Shaping a minibinder against a bleomycin resistance protein

Let us begin with the surface the binder covers. On our target, the bleomycin resistance protein from an unclassified Leptolyngbya, it is a stretch of β-strands bordered by loops and a little helix, with a mixture of hydrophobic, polar and charged side chains.

Here is the target: MIASDRPFQITALSPILSVADVERAIAFYCDYLGFTQRFLMPDTSYGIVELQGHPLHLSRPEDPSILVPAQNQSCIYIAVTGIEALWAQIEAAKPPTRVFPLSDRPWGMKEFGVIDPDGCLIRVGEAS

And here is the starting minibinder, 64 residues long: SRPIYFYLGLRVTDPEVLAELIRVFRDFLDAIERYQERGGKDARELERAHERFRRLRDRVAREQ

This is the structural model for those sequences.
Amino acid sequence: MIASDRPFQITALSPILSVADVERAIAFYCDYLGFTQRFLMPDTSYGIVELQGHPLHLSRPEDPSILVPAQNQSCIYIAVTGIEALWAQIEAAKPPTRVFPLSDRPWGMKEFGVIDPDGCLIRVGEAS
Amino acid sequence: SRPIYFYLGLRVTDPEVLAELIRVFRDFLDAIERYQERGGKDARELERAHERFRRLRDRVAREQ
């Protein structure tokens, strides 16, 4: 008996990040984190990037006062395998923002972090 | 006490607002798909669907 016991299936879990400049955010995720652009509104106010089937939505709010809390509080956690190879790629791409180099954490994870242009912390981890 | 709904990372307490947020977001995602299927021609439906979604989402976000 190998079938799942659950009566439901998660089909997607996708963050929507508020950003000041959607095209700038798309370029960052694509150029430094290996994402691919999936969609961009003609007026550039909304975009979608994707990595390995995992979408991330990027929205410029109509009211810019929304950006201050989002920029200071946003975080995404990406669980991976092969974190050393991923870190080597990101380090070689030389993102222009703050980076927290790969290190062992006391709770049994290996992690690194990258700040995106709007202040979102992209934290990446793998169980050691 | 009153139920609290979470949708698109937003706390929503009014079920009529929640239903509309679900509808306008689904309509926006559907409009994206149709726009791309048609080769990116005629963005009017897409722009209207996005505007409805953006206005409601931003209003709810300000109430957090």

Nobody has measured binding here; every structure and outcome is a computed prediction. Each step mutates the best design so far, which I call the reference. We begin from the starting sequence, which has no reliable placement on the target.

In the first step we evaluate Phe28→Leu in the binder's first helix with Arg62→Ile in its second, and the pair hurts predicted binding. One mutation removes a ring and the other a charge, but neither design docks convincingly, so contacts cannot tell us why. The reference stays.

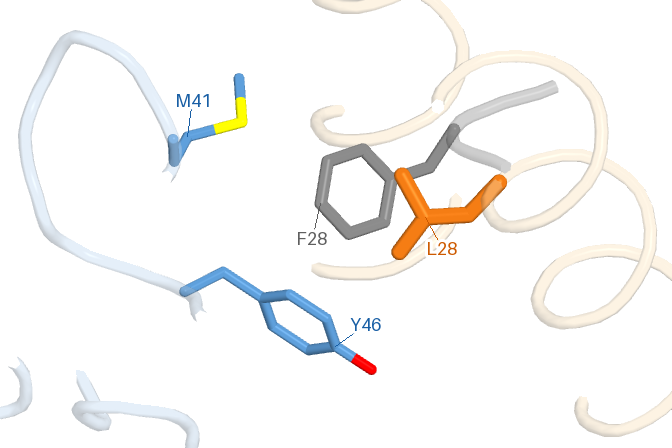
Phe28→Leu near target Met41 and Tyr46, with the old side chain in gray, the new one in orange and target residues in blue. Dashes in these pictures mark polar contacts in a single prediction; the text goes by what most predictions agree on, which may be fewer bonds.

The verdict on Leu18→His, in the first helix, is improved predicted binding. The binder now takes up a definite position, although His18 has no consistent partner on the target. The benefit may be indirect, and the contacts leave it unexplained. We carry His18 forward.

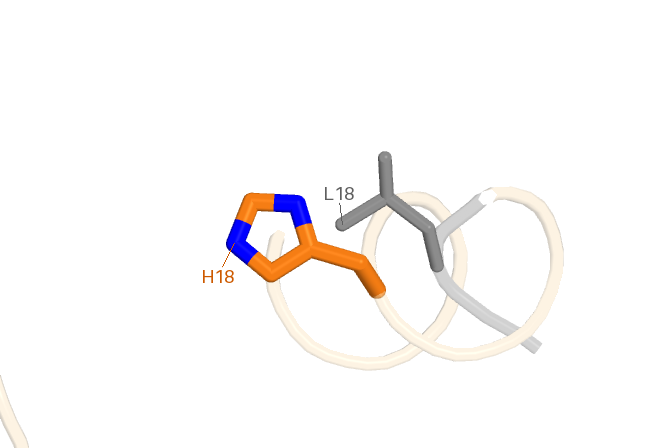
Leu18→His, with no target residue close enough to draw.

Here is the call for Phe6→Glu, in the binder's strand: predicted binding is down. In the reference, Phe6 rests against target Leu13, Ser14 and Pro15, and its backbone hydrogen-bonds to those of target Ser14 and Ile16. With glutamate, the placement becomes uncertain. In this pose, a charged side chain probably cannot replace the ring's packing, so we keep the reference.

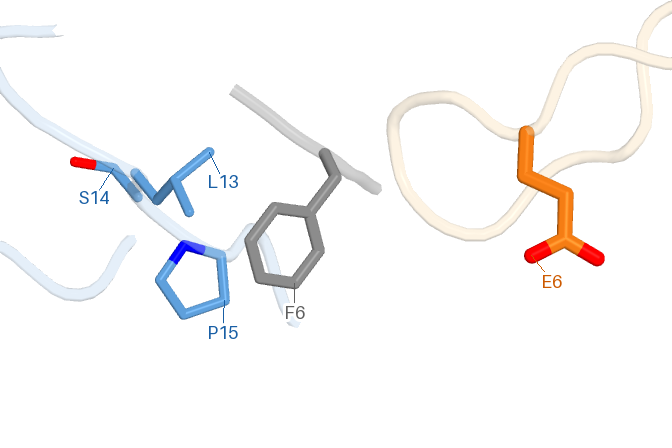
Phe6→Glu laid onto the earlier design's pose, beside target Leu13, Ser14 and Pro15.

The consequence of Arg57→Tyr with Asp58→Glu, both in the second helix, is stronger predicted binding. Arg57 hydrogen-bonds to target Ser59, whereas Tyr57 just grazes target Ile16. Asp58 sits near the like charge of target Glu62. The longer Glu58 lies against target Pro61, Glu62 and Ile66 and hydrogen-bonds to the backbone of Glu62 and Asp63. Its extra reach plausibly lets an acid find backbone partners in an acidic loop.

The whole pose also shifts. Binder Ile4 leaves target Ile10, Ala12 and Leu13, while binder Leu8 meets target Ile16 and binder Phe25 meets target His57. We cannot divide the credit, and both mutations enter the reference.

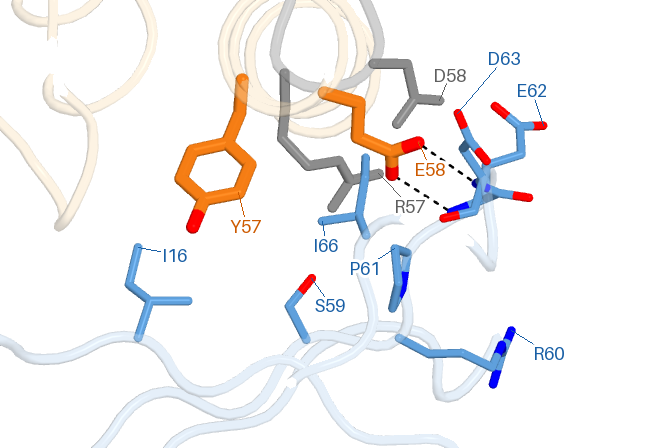
Arg57→Tyr and Asp58→Glu, with target Ile16, Ser59 through Asp63, and Ile66.

For Gln36→Met with Arg62→Met, one in each helix, the predicted effect on binding is unfavorable. Met36 still touches target Phe39 but loses glutamine's hydrogen bond to the backbone of target Arg38. Met62 gives up a salt bridge with target Asp63 and leans on target Ile66, which binder Ala61 no longer contacts. The new hydrophobic contact apparently does not repay the polar ones lost.

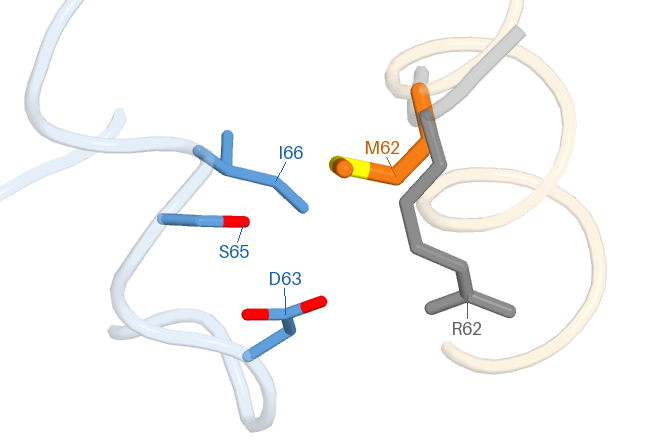
Arg62→Met, with target Asp63, Ser65 and Ile66.

The Ala61→Glu variant is one to drop, as it is predicted to bind worse. Both side chains reach from the second helix to target Ile66, so the partner is unchanged. Perhaps a small nonpolar group suits that isoleucine better than a charge does, especially beside an acidic loop.

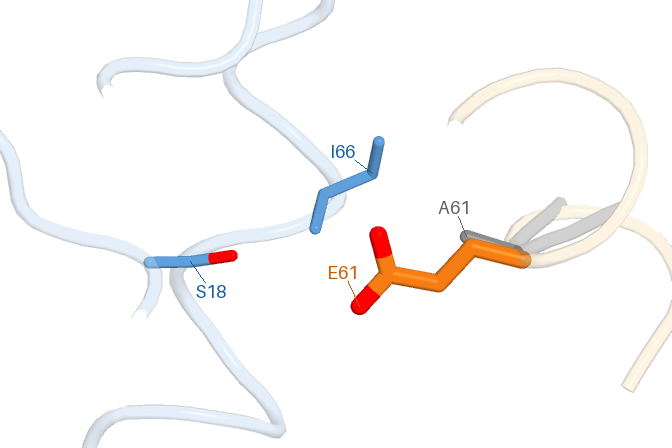
Ala61→Glu, with target Ser18 and Ile66.

Next we evaluate Leu8→Met with Gln36→Phe, which hurts predicted binding badly. Leu8, in a binder loop, normally covers target Ile16, while Gln36 engages target Arg38 and Phe39. The variant has no dependable pose. Methionine is more flexible than leucine, and phenylalanine cannot make glutamine's hydrogen bond, so either could be responsible.

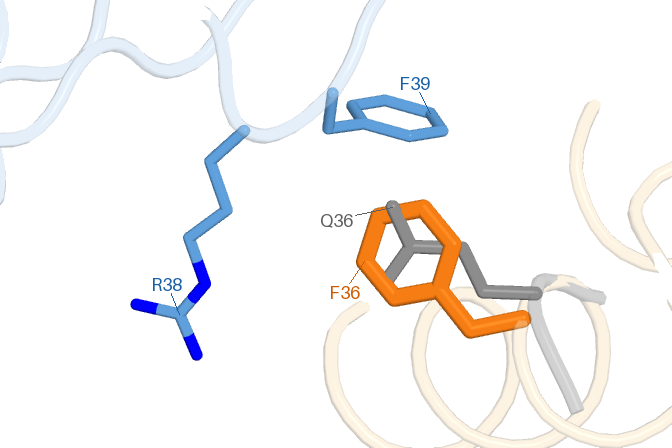
Gln36→Phe laid onto the earlier design's pose, beside target Arg38 and Phe39.

The verdict on Leu46→Ile with Phe53→Tyr, both in the second helix, is much worse predicted binding. In the reference, Leu46 nestles against target Phe39 and Met41, and Phe53 brushes target Ile16 and Tyr46. The variant cannot be placed with confidence. These changes look conservative, yet isoleucine branches closer to the backbone and tyrosine adds a hydroxyl, and either might disturb the hydrophobic fit.

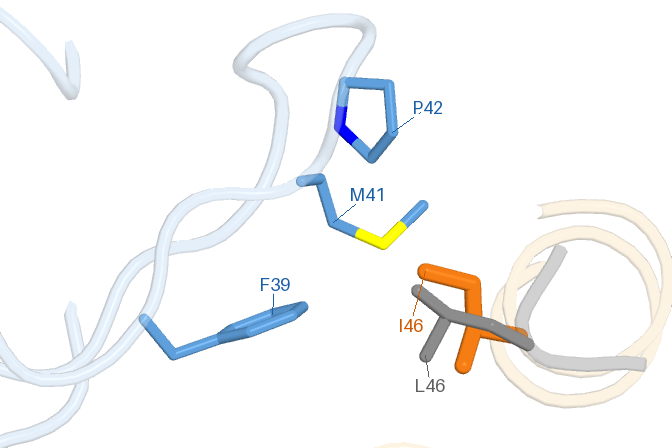
Leu46→Ile, with target Phe39, Met41 and Pro42.

Here is the call for Phe25→Tyr with Phe53→Leu: predicted binding is sharply down. Phe25 reaches from the first helix to target Ile16 and His57, and Phe53 lies at the edge of that same isoleucine. With one ring made more polar and the other removed, no clear docking remains. The area around target Ile16 may prefer plain aromatic rings.

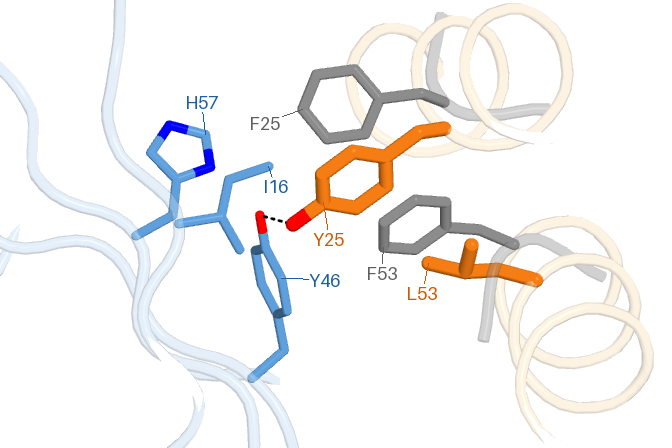
Phe25→Tyr and Phe53→Leu, with target Ile16, Tyr46 and His57.

The consequence of Phe53→Tyr with Glu58→Gln is greatly weakened predicted binding, and the pose is again unresolved. Tyrosine brings a hydroxyl to the ring near target Ile16 and Tyr46. Glutamine keeps glutamate's length, but its neutral amide may hold the backbone of target Glu62 and Asp63 less well. Neither mutation is tested alone.

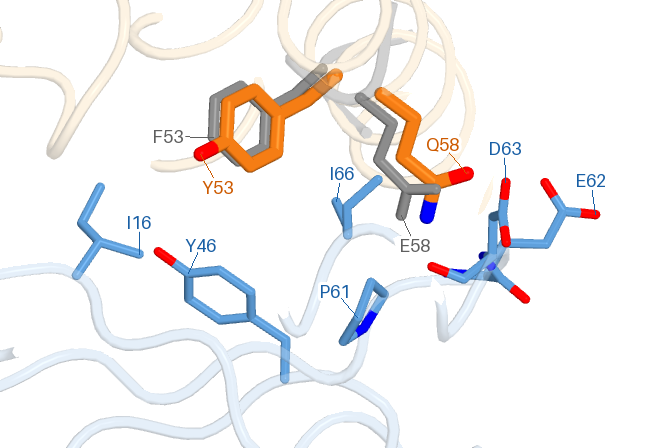
Phe53→Tyr and Glu58→Gln, with target Ile16, Tyr46, Pro61 through Asp63, and Ile66.

For Phe25→Thr with Arg54→Asn, the predicted effect on binding is strongly unfavorable. Here we can see the contacts thin out. Thr25 loses the ring's hold on target Ile16 and His57. In the second helix, Arg54 lies along target Glu62, whereas Asn54 only skims Ser59 and Glu62. Both replacements seem too short to fill the space.

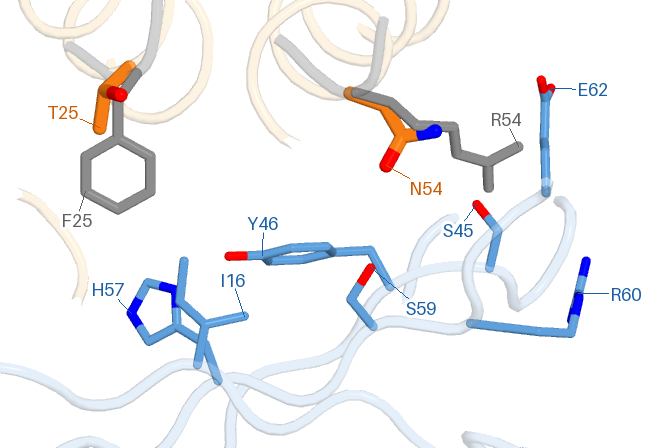
Phe25→Thr and Arg54→Asn, with target residues including Ile16, His57, Ser59 and Glu62.

The variant with Phe28→Tyr and Glu58→Phe is a discard, predicted to bind far worse. Phe28 ordinarily sits on target Met41 and Tyr46, where an added hydroxyl may be awkward. Phe58 has no side-chain group to hydrogen-bond with target Glu62 and Asp63. Either change could explain why the binder finds no settled position.

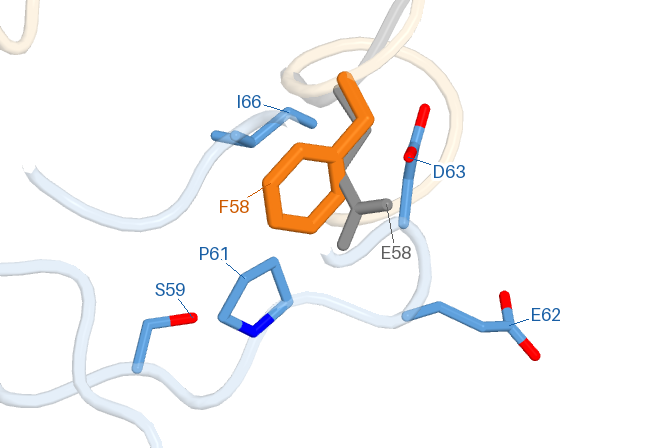
Glu58→Phe laid onto the earlier design's pose, beside target Ser59, Pro61 through Asp63, and Ile66.

Now we evaluate Leu46→Gln by itself, and it severely hurts predicted binding. A polar amide replaces the leucine against target Phe39 and Met41, and the docking becomes unreliable. Because this is a single mutation, we can assign the loss to binder position 46, which most likely needs a hydrophobic side chain.

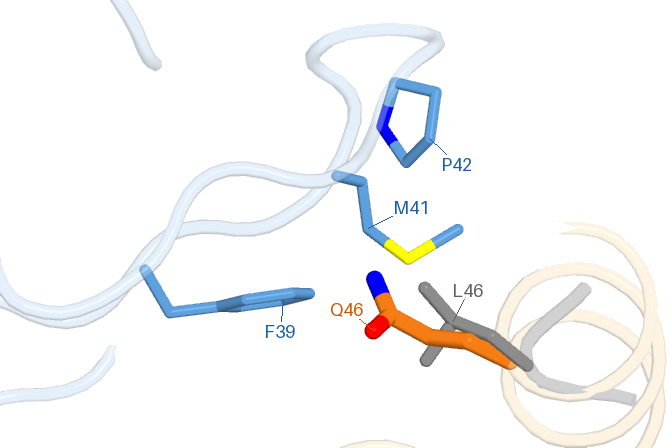
Leu46→Gln laid onto the earlier design's pose, beside target Phe39, Met41 and Pro42.

The verdict on Gln36→Ile with Glu58→Gln is far poorer predicted binding, without a trustworthy pose. Both original side chains hydrogen-bond to the target's backbone, Gln36 at Arg38 and Glu58 at Glu62 and Asp63. Isoleucine cannot form such a bond and glutamine may form weaker ones, so both helices might lose an anchor.

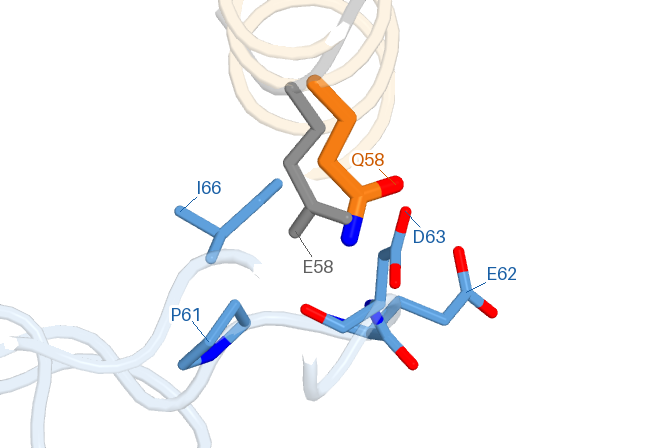
Glu58→Gln laid onto the earlier design's pose, beside target Pro61, Glu62, Asp63 and Ile66.

Here is the call for His50→Gln with Glu58→Asn: predicted binding is down steeply, and the placement is in doubt. His50, in the second helix, lays its ring against target Met41 and Tyr46, a fit that glutamine may not reproduce. Asn58 gives up both the length and the charge that glutamate brings to the target's loop.

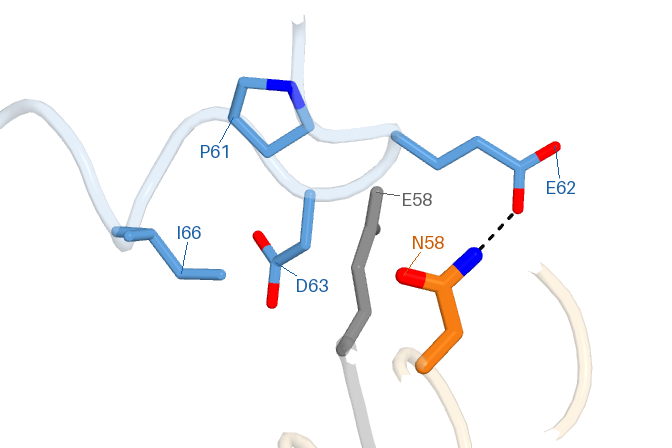
Glu58→Asn, with target Pro61, Glu62, Asp63 and Ile66.

The consequence of Tyr57→Met is weaker predicted binding. A glancing contact with target Ile16 becomes an equally faint one with target Ser59. The ring may help shield the hydrophobic surface, though such light contacts explain little.

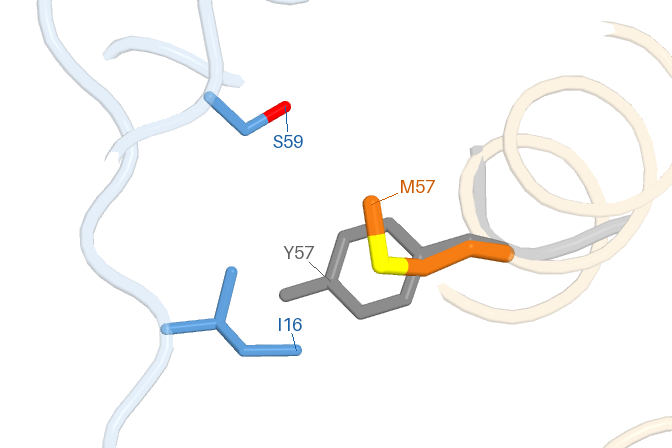
Tyr57→Met, with target Ile16 and Ser59.

For Leu8→Tyr with Arg62→Asn, the predicted effect on binding is very unfavorable. Where Leu8 meets target Ile16, Tyr8 instead lies against target Ser74 and hydrogen-bonds to the backbone of Cys75. Asn62 hydrogen-bonds to target Asp63 but cannot keep the salt bridge. The new contacts seem worth less than the old, and our reference is still the one from step four.

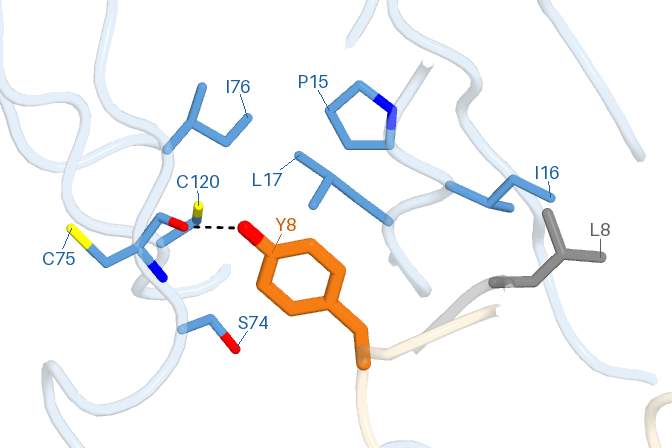
Leu8→Tyr with the old binder laid onto the new pose, among target residues including Ile16, Ser74 and Cys75.

The variant with Ile4→Val and Phe6→Glu is a keeper, predicted to bind far better. Neither position, in loop and strand respectively, has a lasting target contact before or after. Elsewhere, binder Phe53 and Tyr57 now press against target Ile16, which suggests an indirect effect that we cannot assign to either mutation.

Recall that Phe6→Glu fares worse in step three, where the ring lies on the target. Since the pose has shifted, that contact is no longer there to lose, which may explain the difference. Both mutations are carried forward.

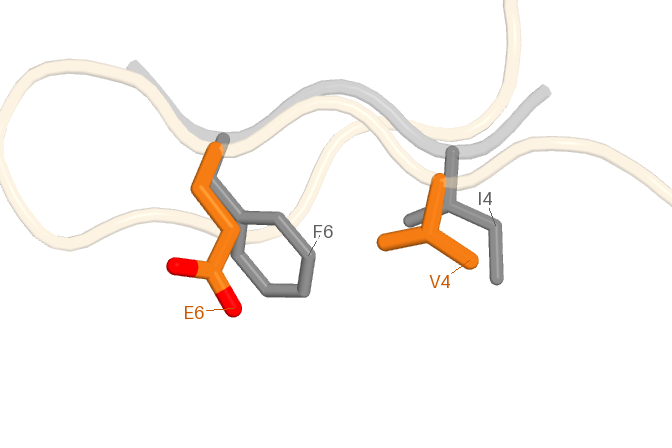
Ile4→Val and Phe6→Glu, with no target residue close enough to draw.

That gives us the best design overall, carrying Ile4→Val, Phe6→Glu, Leu18→His, Arg57→Tyr and Asp58→Glu. Its interface is modelled with confidence, and it is predicted to bind far better than the start.

Here is its sequence: SRPVYEYLGLRVTDPEVHAELIRVFRDFLDAIERYQERGGKDARELERAHERFRRLYERVAREQ

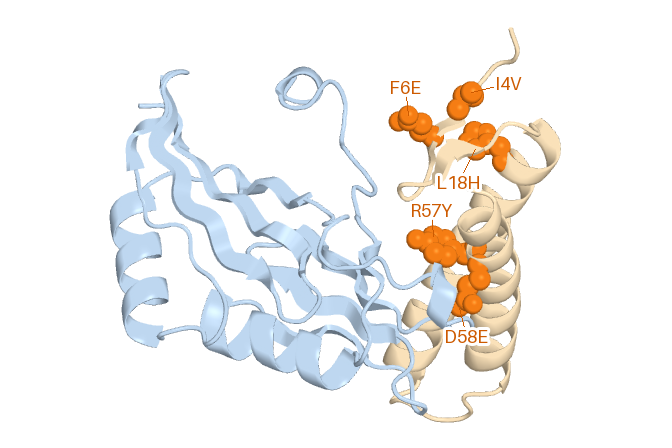
The whole final complex, with the target in pale blue, the binder in pale orange and side chains that differ from the start as orange spheres.

So what does this target want? The predictions favor hydrophobic and aromatic cover across its strands. Binder Leu8, Phe25, Phe53 and Tyr57 gather around target Ile16. The rings of binder Phe28 and His50 meet target Tyr46, binder Ile32 and Tyr35 meet target Phe39, and binder Leu46 spans target Phe39 and Met41.

Around that patch, they favor long polar side chains on the binder: Gln36 for the backbone of target Arg38, Glu58 for the backbone of target Glu62 and Asp63, and Arg54 and Arg62 for salt bridges to those same acids. At binder position 61, facing target Ile66, alanine is preferred to glutamate.

They disfavor a polar residue at binder position 46 and methionine in place of Tyr57. With less certainty, because the mutations come in pairs, they also disfavor shrinking the interface phenylalanines, adding hydroxyls to them, or replacing the polar anchors. And they favor His18 and the Val4 and Glu6 pair, none of which steadily touches the target, so positions outside the interface deserve attention too.